# Fitting a nanobody around a helical tyrosine

A tyrosine projected from a helix at the centre of this site on D,D-heptose 1,7-bisphosphate phosphatase from Bacillota, with a partly hydrophobic strand alongside. All structures here were modelled, and every verdict came from a computed assessment of the interface, with no affinity measured.

Target sequence: MKVAFLDRDGTINLDYPDEKWKLIREPKMLEGSIEGMKFLLSKGYQIIILTNQYIIGDGIISIEQYYEFTNKLLECLKSNEIEILDIFFCPHSKSKNCDCCKPKTGMMKKVLEKYPEINLEKSFFCGDSESDMQFAKNCNLKFYGINIGENSISNLSDLKIIL

Starting nanobody: QVQLVESGGGLVQPGGRLRLSCAASGFFQGHRLVQWYRQSPGTERELVAAIEIWWGIIDYGDSVKGRFTISRDNAKTTVYLEMNSLKPEDTATYYCSAETFLGQYWGRGTQVTVSS

Numbering ran sequentially along each chain, without an antibody scheme. Each step edited the reference, meaning the best nanobody so far.

## 1. Arg32Gln and Trp55Phe

Arg32 in CDR1 made a backbone hydrogen bond to target Tyr67. Trp55 in CDR2 lay against target Phe89, Pro91, His92 and Cys100 and hydrogen-bonded to the Phe89 backbone. Predicted binding was much weaker, with no reliable pose. Phenylalanine lacks the indole NH, so losing that bond may have mattered.

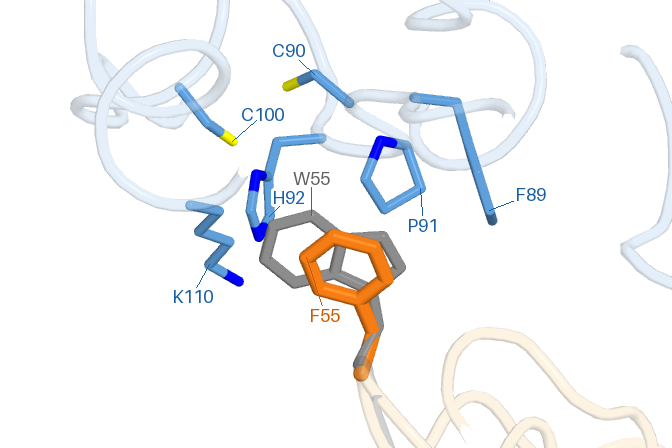
Trp55Phe beside target Phe89, Pro91 and His92, with the old side chain gray, the new one orange and target residues blue. These views use one predicted model apiece and draw its polar contacts as dashes; some don't hold up in repeat predictions, and the text doesn't count them.

## 2. Glu52Phe, Asp59Arg, Glu99Asp and Phe101Leu

In CDR2, Glu52 hydrogen-bonded to target Tyr67, and Asp59 sat near the like-charged target Glu64. In CDR3, Glu99 bonded to target Asn71, and Phe101 touched target Tyr67, Thr70, Leu74 and Ile87. The variant ranked far worse and could not be placed confidently. Disturbing several neighbours of the tyrosine probably outweighed any relief of charge repulsion.

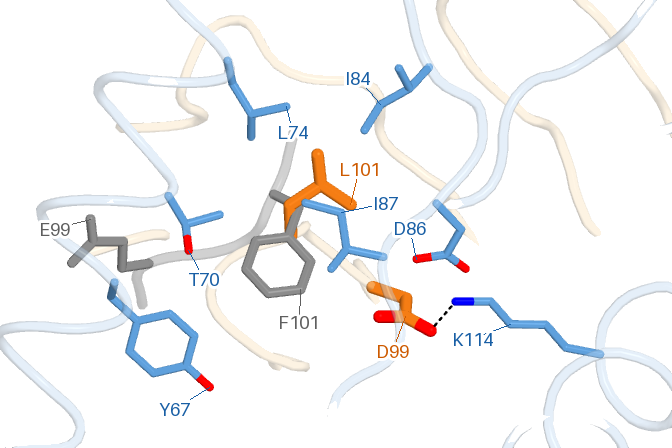
Phe101Leu and Glu99Asp near target Tyr67, Thr70, Leu74 and Ile87.

## 3. Ile57Leu and Phe101Glu

Ile57 in CDR2 bridged target Ile63 and Pro91, while Phe101 lay between helix and strand. The pair was predicted to be strongly deleterious. No dependable pose emerged, but a carboxylate would plausibly be costly among the largely nonpolar groups that had surrounded the ring.

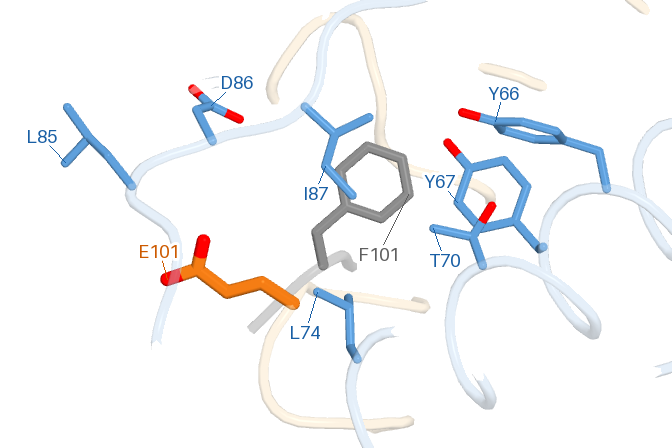
Phe101Glu, laid onto the earlier design's pose, among target Tyr67, Leu74 and Ile87.

## 4. Glu99Phe and Leu102Trp

Glu99 rested on target Tyr67 and bonded to target Asn71, whereas Leu102, also in CDR3, had no consistent partner. These edits were predicted to strengthen binding, and the variant became the reference.

Phe99 lay along target Tyr67, Glu68 and Asn71. Trp102 took over the contact with target Leu74 from Phe101, which gained a backbone hydrogen bond to target Asn71. Broader coverage of the helix by the two rings was the likely benefit.

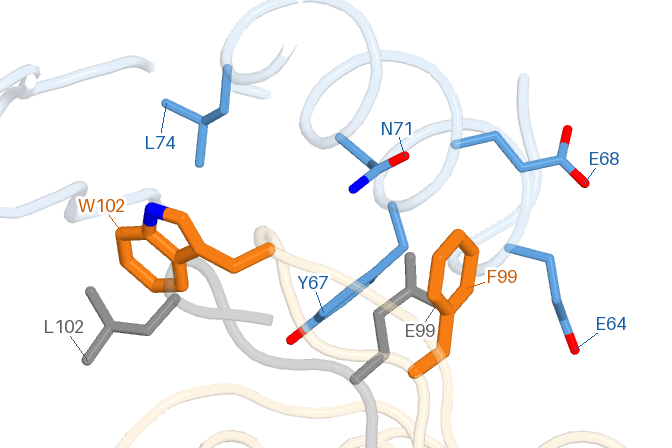
Glu99Phe and Leu102Trp along target Tyr67, Glu68, Asn71 and Leu74.

## 5. His31Gln, Glu52His, Trp54Glu and Phe101His

His31 in CDR1 touched target Phe89, Glu52 bonded to target Tyr67, and Trp54 in CDR2 leaned on target Lys110. Phe101 now sat among target Tyr66, Tyr67, Thr70, Ile87 and Phe89. The combination ranked better, and all four edits were carried forward.

Glu54 formed a salt bridge with target Lys110. His101 kept the old ring's neighbours and added a hydrogen bond to target Tyr66. His52 preserved the bond to target Tyr67, and Gln31 added a backbone bond to it. The nanobody's Thr100 and Gly103 gained backbone bonds to target Asn71, although Phe99 left that residue and Trp55 lost its hydrogen bond. Better polar pairing probably helped, but no single edit could be credited.

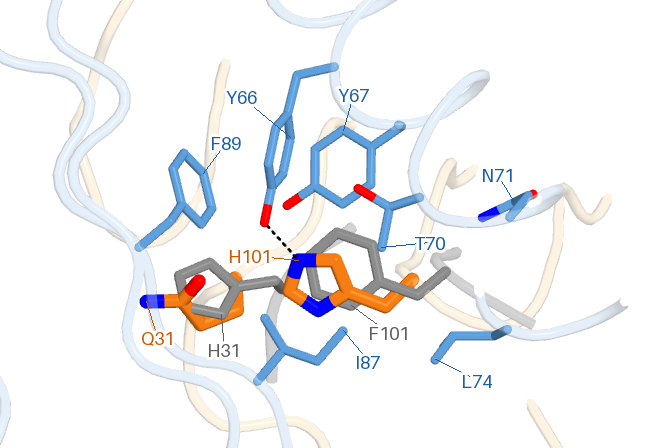
Phe101His and His31Gln with target Tyr66, Tyr67, Ile87 and Phe89.

## 6. Ala50Gly, His52Asn, Ile57Val and Phe99Tyr

Ala50 in CDR2 grazed target Glu64. His52 and Ile57 together covered target Ile63, Tyr67, Phe89 and Pro91, and Phe99 spanned target Glu64, Tyr67 and Glu68. The set was predicted to weaken binding sharply. Asn52 retained only target Ile63, Tyr99 only target Tyr67, and Gly50 and Val57 had no stable partners. Shortening three CDR2 side chains probably left that face underpacked.

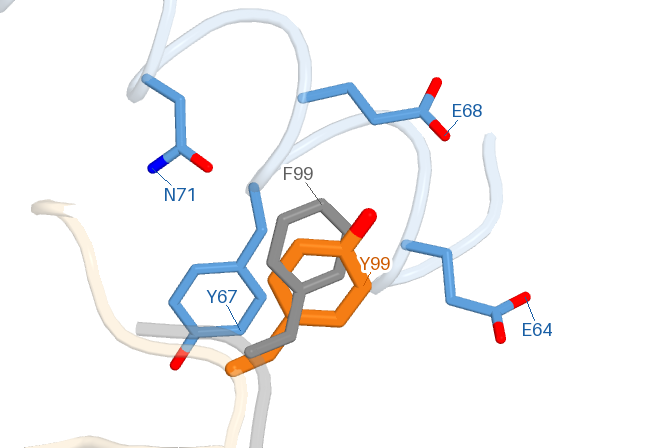
Phe99Tyr beside target Glu64, Tyr67 and Glu68.

## 7. Gln31Leu, Leu33Tyr, Phe99Leu and Gly103Leu

Gln31 contacted target Tyr67 and Phe89, and its CDR1 neighbour Leu33 nestled against target Ile63, Glu64 and Tyr67. Phe99 covered the helix, and Gly103 bonded to target Asn71. This variant ranked far worse. Crowding at nanobody positions 33 and 103 was possible, though the pose was too uncertain to tell.

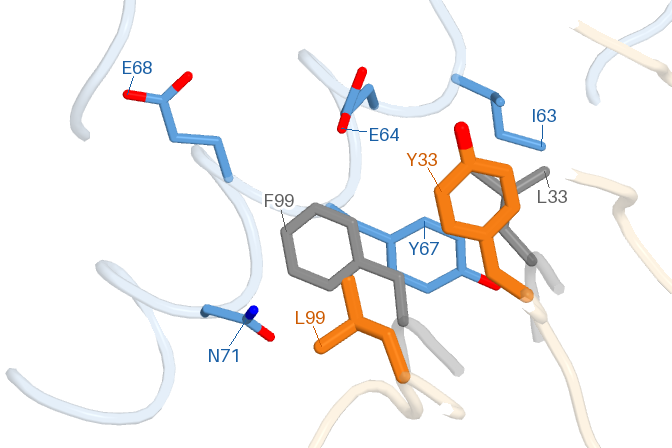
Leu33Tyr and Phe99Leu near target Ile63, Glu64 and Tyr67.

## 8. Leu33Val, Phe99Asp, Thr100Val and Gly103Ala

Leu33 and Phe99 both touched target Glu64 and Tyr67, while Thr100 and Gly103 made backbone bonds to target Asn71. Predicted binding was far weaker, and no convincing complex formed. Among other possible costs, Asp99 may have been repelled by target Glu64 and Glu68.

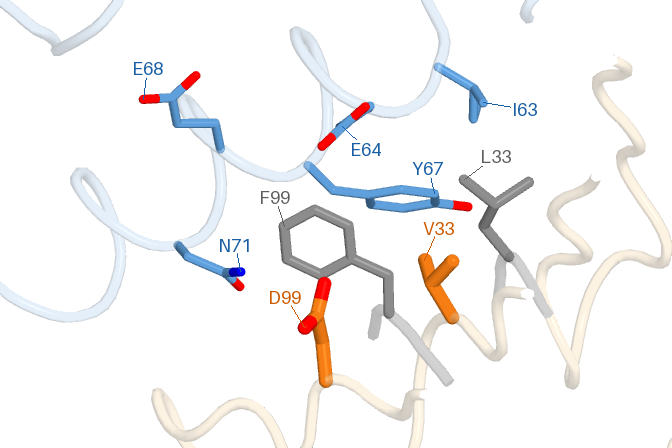
Phe99Asp and Leu33Val near target Ile63, Glu64, Tyr67 and Glu68.

## 9. Ala50Glu and Phe99Ala

Ala50 only brushed target Glu64, whereas Phe99 reached across target Glu64, Tyr67 and Glu68. The pair was predicted to be deleterious. Glu50 found no lasting contact, Ala99 reached only the tyrosine, and Gly103 lost its bond to target Asn71. A methyl group apparently covered too little of the helix.

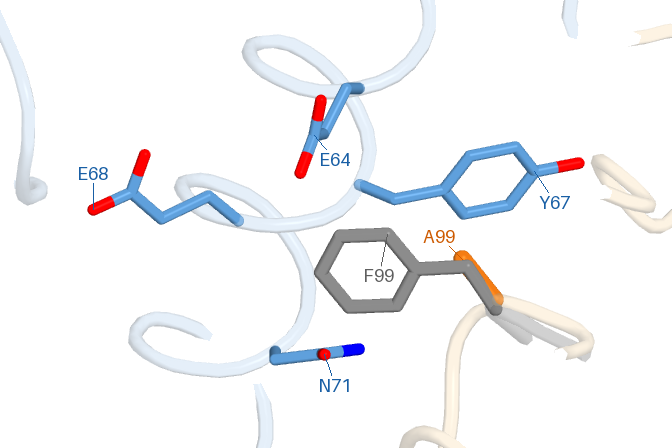
Phe99Ala facing target Glu64, Tyr67, Glu68 and Asn71.

## 10. Arg32Tyr and Gly103Pro

Arg32 and Gly103 made backbone bonds to target Tyr67 and Asn71, respectively. Replacing them was predicted to weaken binding greatly. Neither new residue engaged the target steadily, and Gln31 lost target Phe89, while contacts around target Glu64 rearranged. Proline, with its constrained backbone and missing amide hydrogen, may have distorted CDR3.

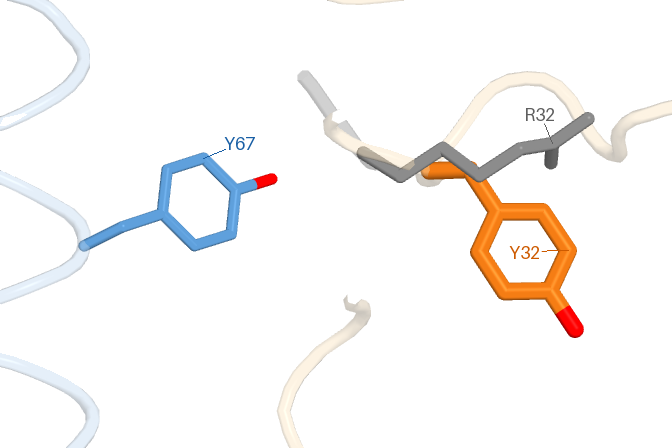
Arg32Tyr with target Tyr67.

## 11. His52Ser and Trp102Leu

His52 touched target Ile63 and Phe89 and bonded to target Tyr67, while Trp102 covered target Leu74 and Asp86. The result ranked much worse. Ser52 kept only target Ile63, and Leu102 made no regular contact. A new hydrogen bond from nanobody Tyr37 to target Glu64 seemed a poor exchange for the reach of two rings.

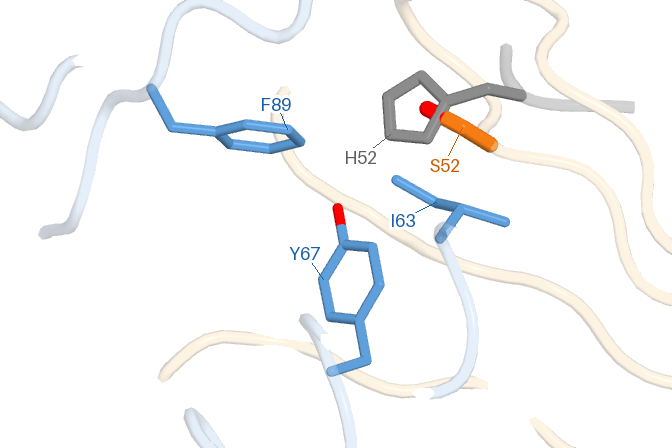
His52Ser among target Ile63, Tyr67 and Phe89.

## 12. Arg32His and Phe99Pro

Both original residues met target Tyr67, Arg32 through a backbone bond and Phe99 through packing. The edits were predicted to be highly deleterious, leaving no trustworthy pose. Proline removed the aromatic surface and may also have bent the start of CDR3.

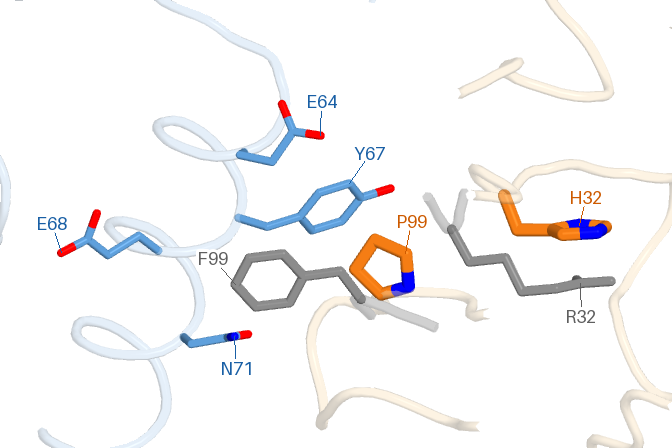
Phe99Pro and Arg32His near target Glu64, Tyr67 and Glu68.

## 13. Phe99Val and Thr100Leu

Phe99 lay across target Glu64, Tyr67 and Glu68, and Thr100 bonded to target Asn71. Predicted binding was weaker. Leu100 kept that backbone bond and Trp102 gained target Leu85, but Val99 touched only the tyrosine, and Arg32 and Gly103 lost their bonds. As with alanine, the smaller side chain at 99 probably gave less support.

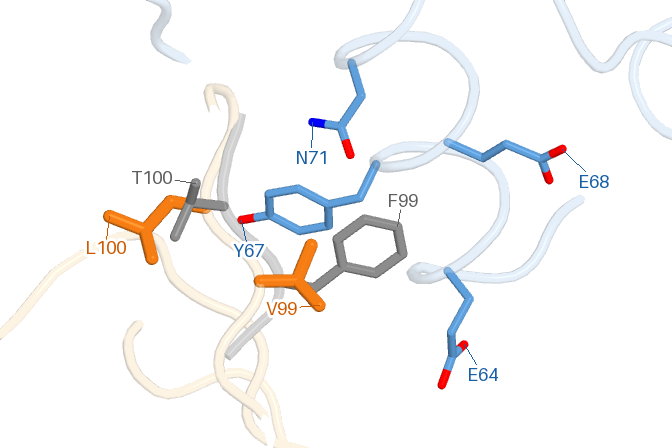
Phe99Val and Thr100Leu beside target Tyr67, Glu68 and Asn71.

## 14. Leu33Tyr, Ala50Asp, Phe99Tyr and Thr100Phe

Leu33, Phe99 and, marginally, Ala50 all met target Glu64, while Thr100 bonded to target Asn71. The design ranked far worse and had no credible placement. Added bulk and an acid near target Glu64 were both possible causes.

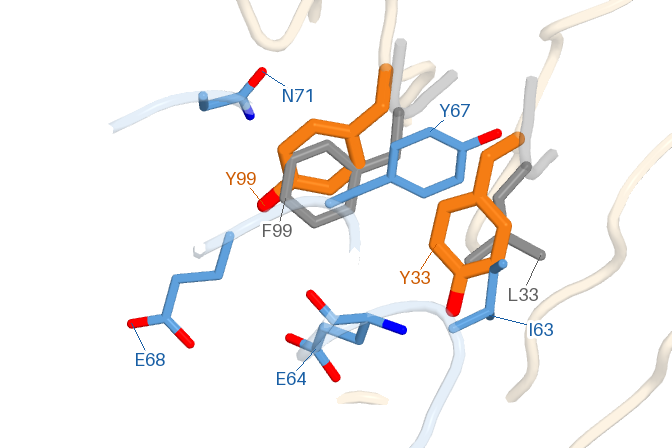
Phe99Tyr and Leu33Tyr with target Ile63, Glu64 and Tyr67.

## 15. Leu33Gly and His101Val

Leu33 sat against target Ile63, Glu64 and Tyr67, and His101 lay between helix and strand, bonded to target Tyr66 and Asn71. Predicted binding was much weaker. The nanobody shifted, leaving Gly33 skimming target Tyr67 and Val101 against target Asp86, and His52 lost its hydrogen bond. One or both original side chains probably helped set the orientation.

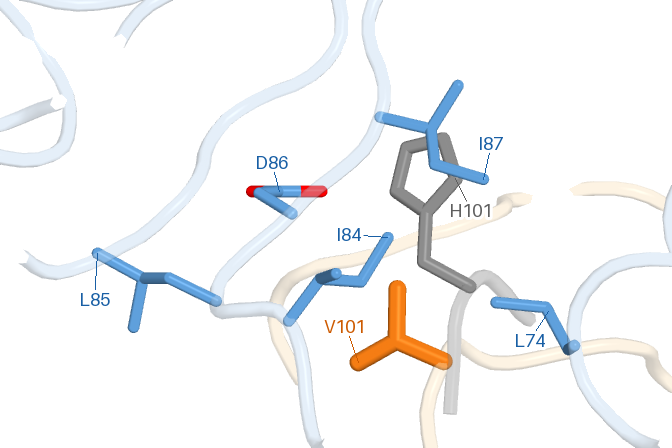
His101Val near target Leu74, Asp86 and Ile87, with the old binder laid onto the new pose.

## 16. Arg32Gln and Trp55Phe

Arg32 still made its backbone bond to target Tyr67, and Trp55 rested on target Phe89, Pro91, His92 and Cys100. The pair was predicted to be beneficial, and this variant became the reference.

Phe55 kept all those partners except target Cys100. Gln32 only grazed target Tyr67, but Gln31 traded its contact with target Phe89 for a hydrogen bond to the backbone of target Ile87. The same edits had ranked far worse in step 1. Trp55 had since lost its hydrogen bond, so the indole was perhaps dispensable in an interface now better supported elsewhere.

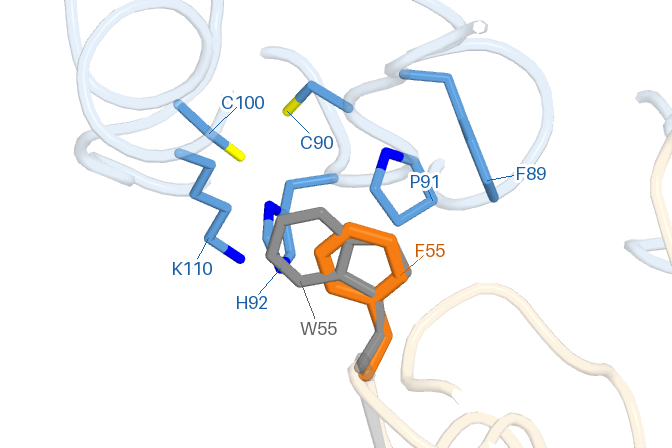
Trp55Phe beside target Phe89, Pro91, His92 and Cys100.

## 17. Ile57Ser and Phe99Pro

Ile57 contacted target Ile63 and Pro91, and Phe99 lay on target Tyr67 and Glu68. The edits were predicted to weaken binding severely. No reliable pose remained, plausibly because nonpolar packing was removed from two loops at once.

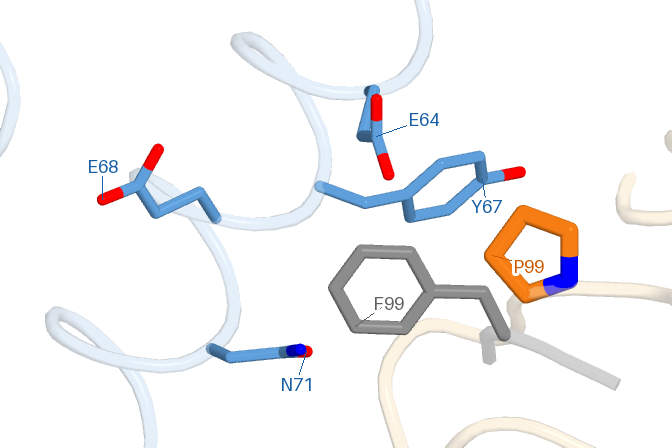
Phe99Pro facing target Tyr67, Glu68 and Asn71.

## What the predictions favored

The best design came from step 16 and ranked far better than the start, with a confidently predicted interface. It carried His31Gln, Arg32Gln, Glu52His, Trp54Glu, Trp55Phe, Glu99Phe, Phe101His and Leu102Trp.

Final nanobody: QVQLVESGGGLVQPGGRLRLSCAASGFFQGQQLVQWYRQSPGTERELVAAIHIEFGIIDYGDSVKGRFTISRDNAKTTVYLEMNSLKPEDTATYYCSAFTHWGQYWGRGTQVTVSS

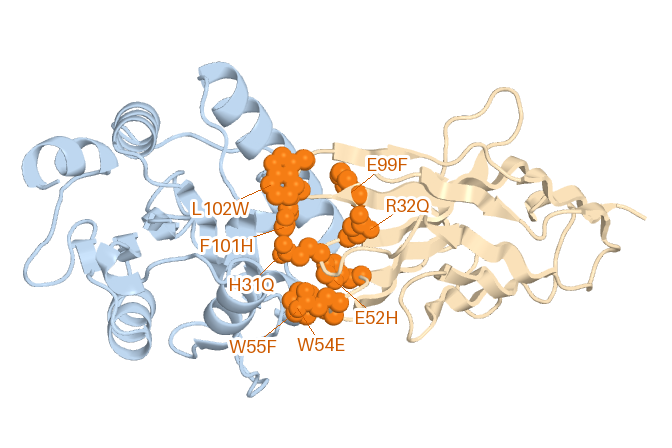
The final complex, with the target pale blue, the binder pale orange and side chains that differ from the start as orange spheres.

The predictions favored surrounding target Tyr67 with an aliphatic Leu33, a flat, nonpolar Phe99, and histidines at 52 and 101 that could both pack and hydrogen-bond. Around this core, they favored hydrophobic Phe55 and Ile57 by target Pro91, a large Trp102 over target Leu74, and an acidic Glu54 opposite target Lys110. Gln31 bonded to the target strand, and the CDR3 backbone at 100, 101 and 103 held target Asn71.

Because edits always came in groups, these preferences remained inferences and could depend on the surrounding sequence. The predictions disfavored variants that shrank nanobody positions 52, 57 or 102, resized Leu33, removed the ring at 101, or put proline into CDR3. Every variant that replaced Phe99, even with tyrosine, ranked worse.